A binder for [ribosomal protein bS18]-alanine N-acetyltransferase from Bacillota faces a chemically mixed site, where aromatic and aliphatic side chains lie among charged groups and exposed backbone. The problem is to cover the greasy surfaces without leaving polar groups buried and unpaired.

Target sequence: MLIEALQSEEIETLVQLEHTLMTSPWSKEDFEYELLENPFAHIFVLKKEMEIIGYVDFWVMYEQAQIASIGIKKEEQSQGYGQKLLEFALSYARDAGVNMMSLEVRKSNQKAIALYQKNGFDIQSIRRDYYQDNHEDAYLMTKEMEGKA

Starting minibinder, 94 residues: SREEALEKLRKKALSLAGKVLSEEELAEFKELRGSENPMDLVISDIAILDGFLLHEYDKKGGDPDAFTEEDFREILKKVIRFLRRKSQSSANQN

Here is the predicted structure of the unmutated complex.
Amino acid sequence: MLIEALQSEEIETLVQLEHTLMTSPWSKEDFEYELLENPFAHIFVLKKEMEIIGYVDFWVMYEQAQIASIGIKKEEQSQGYGQKLLEFALSYARDAGVNMMSLEVRKSNQKAIALYQKNGFDIQSIRRDYYQDNHEDAYLMTKEMEGKA
Amino acid sequence: SREEALEKLRKKALSLAGKVLSEEELAEFKELRGSENPMDLVISDIAILDGFLLHEYDKKGGDPDAFTEEDFREILKKVIRFLRRKSQSSANQN
Repeated sequence: MLIEALQSEEIETLVQLEHTLMTSPWSKEDFEYELLENPFAHIFVLKKEMEIIGYVDFWVMYEQAQIASIGIKKEEQSQGYGQKLLEFALSYARDAGVNMMSLEVRKSNQKAIALYQKNGFDIQSIRRDYYQDNHEDAYLMTKEMEGKA
Repeated sequence: SREEALEKLRKKALSLAGKVLSEEELAEFKELRGSENPMDLVISDIAILDGFLLHEYDKKGGDPDAFTEEDFREILKKVIRFLRRKSQSSANQN
């Protein structure tokens, strides 16, 4: 298993992966903006035997960070890969001096909520009608981090 | 202080939203936040606004008085893009 920064030539692979995972997947242009023009974005891919099987997109904004998206190839899910990507993002953010990580997650996504709770995230509030596709509520979850002193 | 400057800039950016954004941009901003009140931001949305404000603040040599209305317009447009991304992104795979 290898976690590496996304390269420009790998964007179309991520576009295809998102189309299998999301109801409103990002376009190639969205990923290009994120990679090339977003000063806070960090996109890393998880590779198994040279194949991209997952990714994390997180934003480091000075002392705060957010998980924008985590995606795992459907046939590779439930094998602890989401945990590995989350641990990577948390370690990266901690090393960058982040003192709080936040994210939004669908209320119906109990597996993801359990994963985040296991990693020290707590539900802070509910964002009503948050998701554009079906108006599902989101939990806003936060984790306080002890950055380097 | 940096913290005092940020608080001042955040309040100013939010107070100017109705002036510097088009009607379409303002409507989207309110919808993505889930509130008609410009000052009613959740902690994750505040972090995005603060990030862009601090990024610009550093570029201006730490001078909050160097911000123009066009600076706030561009920052708010970037914030809208981030909020839109979050409300579209929901893959939380284990």

All structures and outcomes here are computed predictions, untested by experiment. Each candidate is made from and compared with the reference, the best design so far.

## Candidate 1: Q93F

Q: In the binder's tail, Q93 touches target I72 and hydrogen-bonds to target Q77. Is Q93F likely to harm binding?

A: No, it is predicted to be neutral, and the reference stays. The ring reaches target I70, I72, G82, A112 and L115. This nonpolar contact may only offset the lost hydrogen bond.

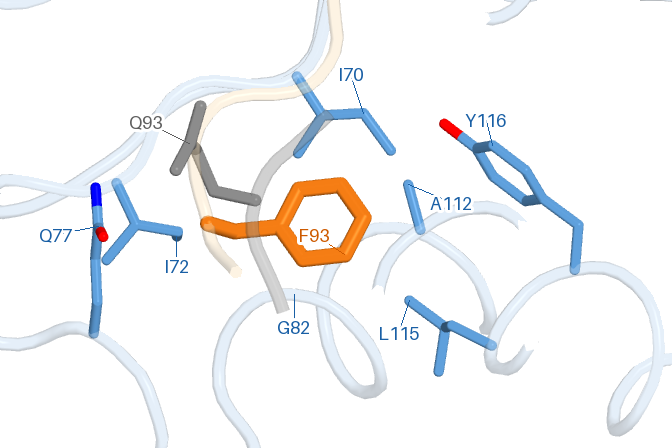
Q93F, with the old side chain gray, the new one orange, and target residues including I70, I72, Q77 and L115 blue. Each close-up shows one of several predicted models, with close polar atoms joined by dashes; the discussion ignores those that don't recur across predictions.

## Candidate 2: R33A+S90G+Q93I

Q: Binder R33, in helix 2, grazes target R127. In the tail, S90 rests on target R106, and Q93 meets target I72 and Q77. Is R33A+S90G+Q93I predicted to improve on the reference?

A: Yes, and it becomes the reference. G90 forms a backbone hydrogen bond with target A68. I93 nestles against target I70, I72 and G82, its backbone bonding to target N109, while A33 remains peripheral. Glycine's flexibility and isoleucine's greasiness may seat the tail better, but no substitution can be credited alone.

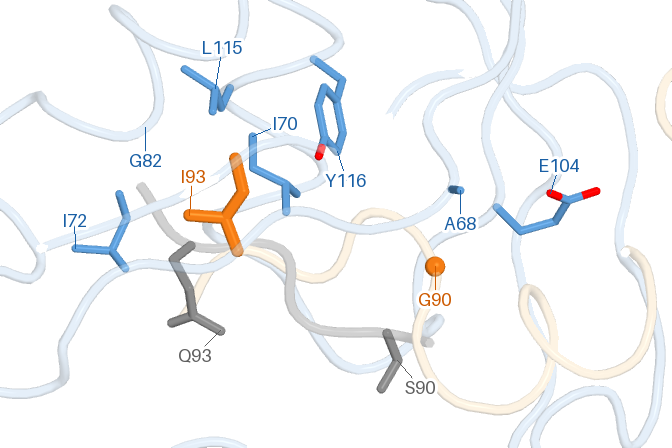
Q93I and S90G, with target residues including A68, I70, I72 and G82.

## Candidate 3: S44Y+G90W+I93K

Q: Binder S44, in helix 3, hydrogen-bonds to target Q66 and E104. G90 pairs with the backbone of target A68, and I93 lies against target I70, I72 and G82. Is S44Y+G90W+I93K expected to improve binding or be a liability?

A: It is a large predicted liability and is dropped. Y44 loses the bond to target E104, W90 trades its bond to target A68 for contacts with target S69, I70 and R106, and K93 finds no stable partner. Added bulk and a charge facing nonpolar surface are plausible causes, though their shares are unknown.

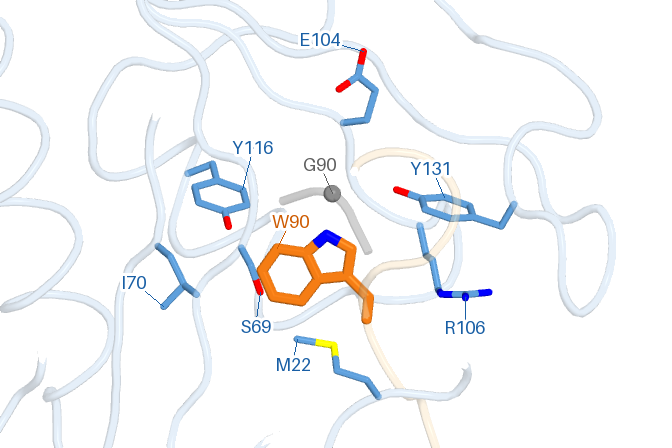
G90W, with the old binder overlaid on the new pose, near target S69, I70 and R106.

## Candidate 4: N94Q

Q: The binder's terminal N94 touches target Q77. Is N94Q likely to be harmful?

A: No, likely neutral, so N94 stays. Q94 keeps that contact and adds hydrogen bonding to target S78, which may be worth little at a mobile chain end.

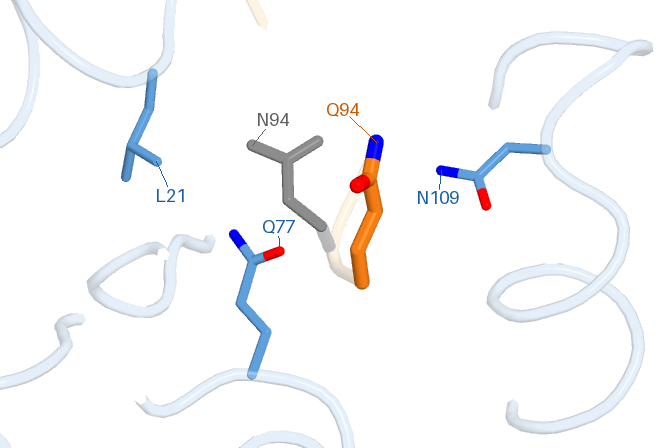
N94Q, with target L21, Q77 and N109.

## Candidate 5: F82N

Q: Binder F82, in helix 4, sits against target N38, F40 and W59. Is F82N predicted to be an improvement?

A: Yes, and it is carried forward. N82 touches only target W59, while neighbouring binder R81 gains a salt bridge to target E34 and a hydrogen bond to the backbone of target D30. Removing the bulky ring may let the helix settle more comfortably.

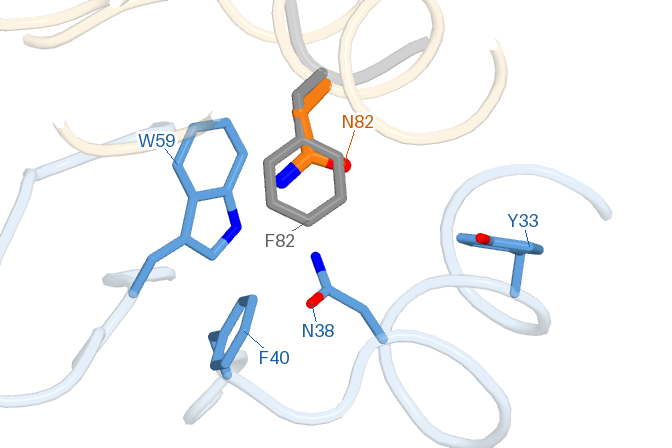
F82N, with target Y33, N38, F40 and W59.

## Candidate 6: I43E+F52H+H55E

Q: Along binder helix 3, I43 touches target Q124, while F52 and H55 cover target P39 and F40. Should we expect I43E+F52H+H55E to help binding or hurt it?

A: Neither; the prediction is neutral and the reference stands. E43 only skims target Q124, H52 retains target F40, and E55 preserves the histidine's contacts. These positions may be exposed enough to accept polar groups.

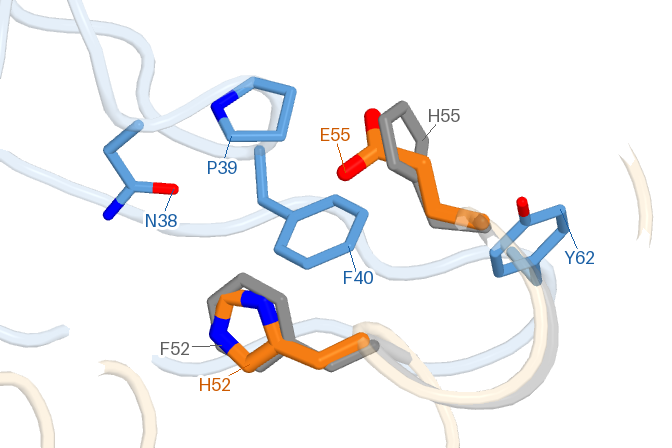
H55E and F52H, with target N38, P39, F40 and Y62.

## Candidate 7: D58N

Q: Binder D58, in helix 3, hydrogen-bonds to target Y62. Is D58N predicted to weaken binding?

A: No, it comes out about even and is not kept. N58 also bonds to target Y62, suggesting that this contact needs no negative charge.

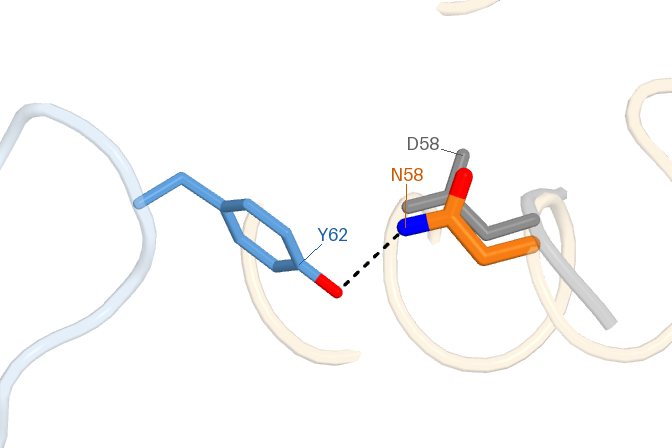
D58N beside target Y62.

## Candidate 8: H55D

Q: Binder H55 leans on target P39 and F40, and its backbone bonds to target Y62. Is H55D a predicted advance on the reference?

A: No, the two are roughly equal, and H55 stays. D55 loses target P39 but keeps the other contacts. A backbone bond needs no particular side chain, which may explain the tolerance.

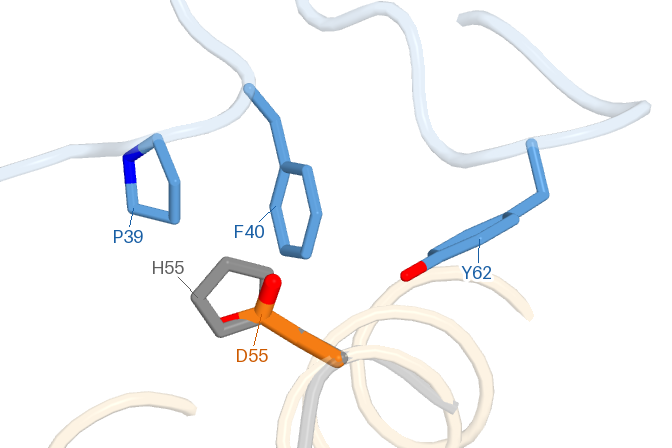
H55D, with target P39, F40 and Y62.

## Candidate 9: F52H

Q: The ring of binder F52 meets target P39 and F40. Is F52H alone an expected gain or a liability?

A: Neither, and the reference is unchanged. The smaller, more polar ring touches only target F40, so contact with target P39 appears dispensable here.

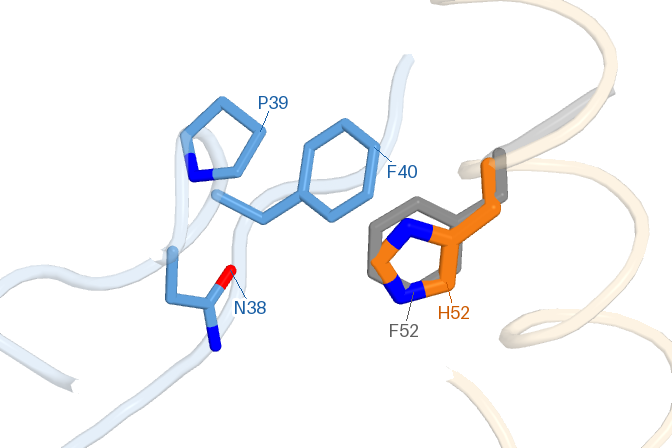
F52H, with target N38, P39 and F40.

## Candidate 10: A47D+F52E+Q88N

Q: In binder helix 3, A47 touches target Q64 and F52 covers target P39 and F40. In helix 4, Q88 meets target S24. Is A47D+F52E+Q88N likely to harm binding?

A: No, it is predicted to be neutral and is not adopted. D47 still meets target Q64, E52 keeps target F40, and N88 touches target S24 and Q132. The new charges can perhaps remain hydrated.

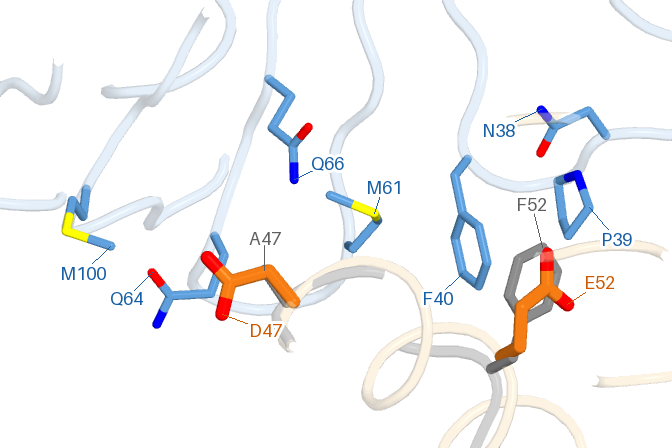
A47D and F52E, with target residues including P39, F40 and Q64.

## Candidate 11: I48M+L83I+S87D

Q: Binder I48, in helix 3, fits against target W59, M61 and Q66. In helix 4, L83 brushes target Y130 and S87 rests against it. Is I48M+L83I+S87D predicted to improve on the reference?

A: No, it is a large step backward and is discarded. M48 loses target Q66, I83 stays marginal, and D87 adds a backbone hydrogen bond to target Y130. Elsewhere, binder R81 loses its bonds to target D30 and E34, and binder S89 leaves target M22. Flexible methionine may fit less snugly, or aspartate may be costly to dehydrate, but neither effect is isolated.

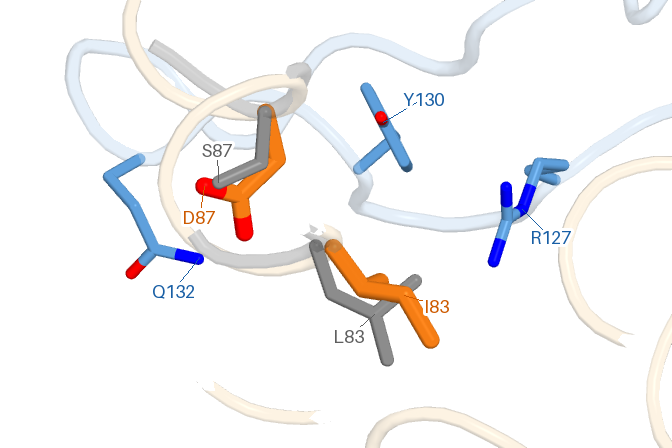
S87D and L83I, with target R127, Y130 and Q132.

## Candidate 12: N82L

Q: Binder N82 contacts target W59. Is N82L expected to strengthen binding or weaken it?

A: Neither, so N82 stays. L82 touches target N38 and W59, while binder R81 loses its bonds to target D30 and E34 without evident cost. Since leucine and asparagine fare alike, the earlier gain probably owes more to removing phenylalanine than to polarity or those bonds.

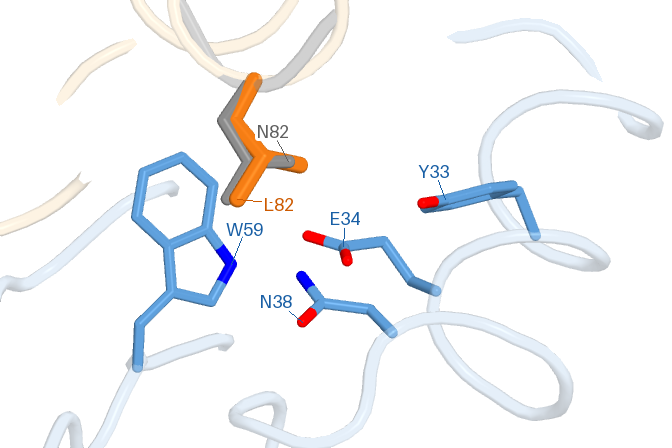
N82L, with target Y33, E34, N38 and W59.

## Candidate 13: N94Q

Q: With F82N now in the reference, binder N94 still touches target Q77. Is N94Q likely to be harmful in this setting?

A: No, again likely neutral, and it is not kept. Q94 adds a backbone hydrogen bond with target S78, which may merely replace one with water.

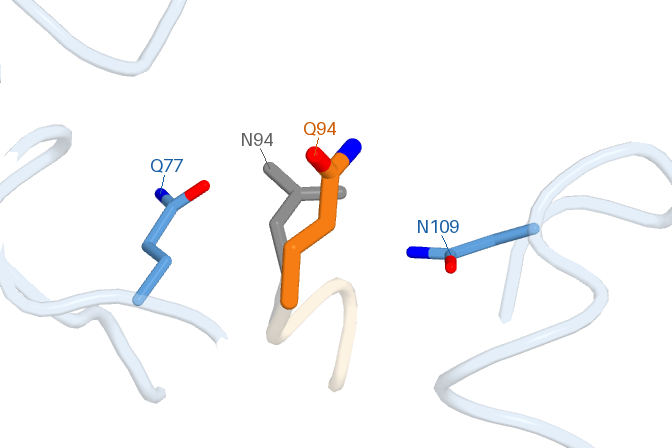
N94Q, with target Q77 and N109.

## Candidate 14: F52E

Q: Binder F52 lies over target P39 and F40. Is F52E by itself a predicted improvement?

A: No, it is roughly equal, and the reference holds. Like histidine, glutamate keeps only target F40, suggesting that this position needs no aromatic ring.

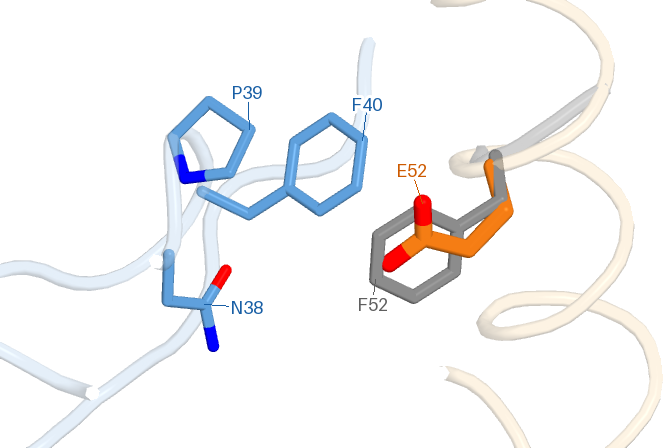
F52E, with target N38, P39 and F40.

## Candidate 15: S87L

Q: Binder S87 sits against target Y130. Is S87L modelled as a benefit or a liability?

A: Neither; it is neutral and is not carried forward. L87 touches target Y130 and Q132. There seems to be room for a larger side chain, so size at this position is unlikely to explain candidate 11.

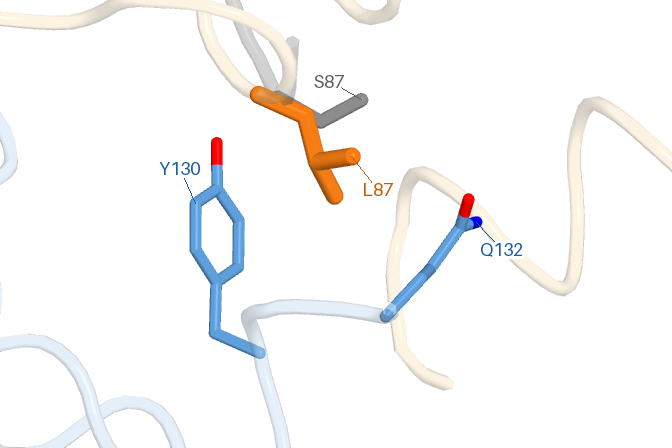
S87L, with target Y130 and Q132.

## What this target wants

The best design is candidate 5, which carries R33A+F82N+S90G+Q93I. It is predicted to be far better than the start, with a confidently modelled interface.

Final sequence: SREEALEKLRKKALSLAGKVLSEEELAEFKELAGSENPMDLVISDIAILDGFLLHEYDKKGGDPDAFTEEDFREILKKVIRNLRRKSQSGANIN

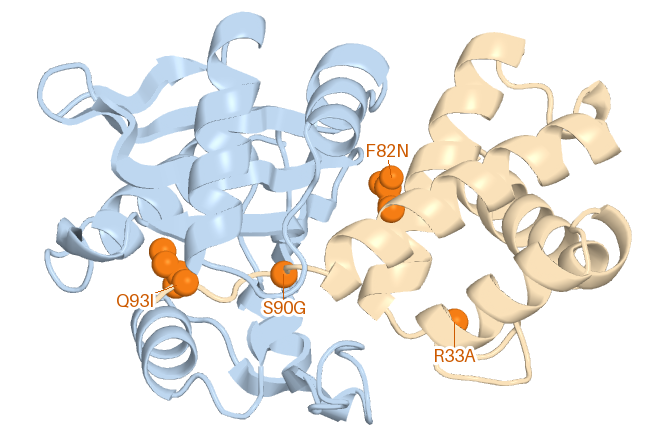
The final complex, with the target pale blue, the binder pale orange and side chains that differ from the start as orange spheres.

The predictions favor an interface carried by binder helices 3 and 4 and the tail. In helix 3, small, polar S44 bonds to target Q66 and E104, acidic D45 pairs with target R127, and branched I48 covers target W59 and M61. In helix 4, basic K86 pairs with target E104. These roles rest mainly on modelled contacts, since none of these positions is varied alone.

The clearest preference is at binder position 82, where a medium-sized side chain, polar or not, is favored over phenylalanine. In the tail, the favored combination puts glycine at 90, beside target A68, and a hydrophobic residue at 93, against target I70 and I72. Binder positions 52, 55, 58 and 94 accept the polar alternatives tried, without gain.

The predictions argue against combining bulky aromatics at binder positions 44 and 90 with lysine at 93, and against I48M+L83I+S87D as a set.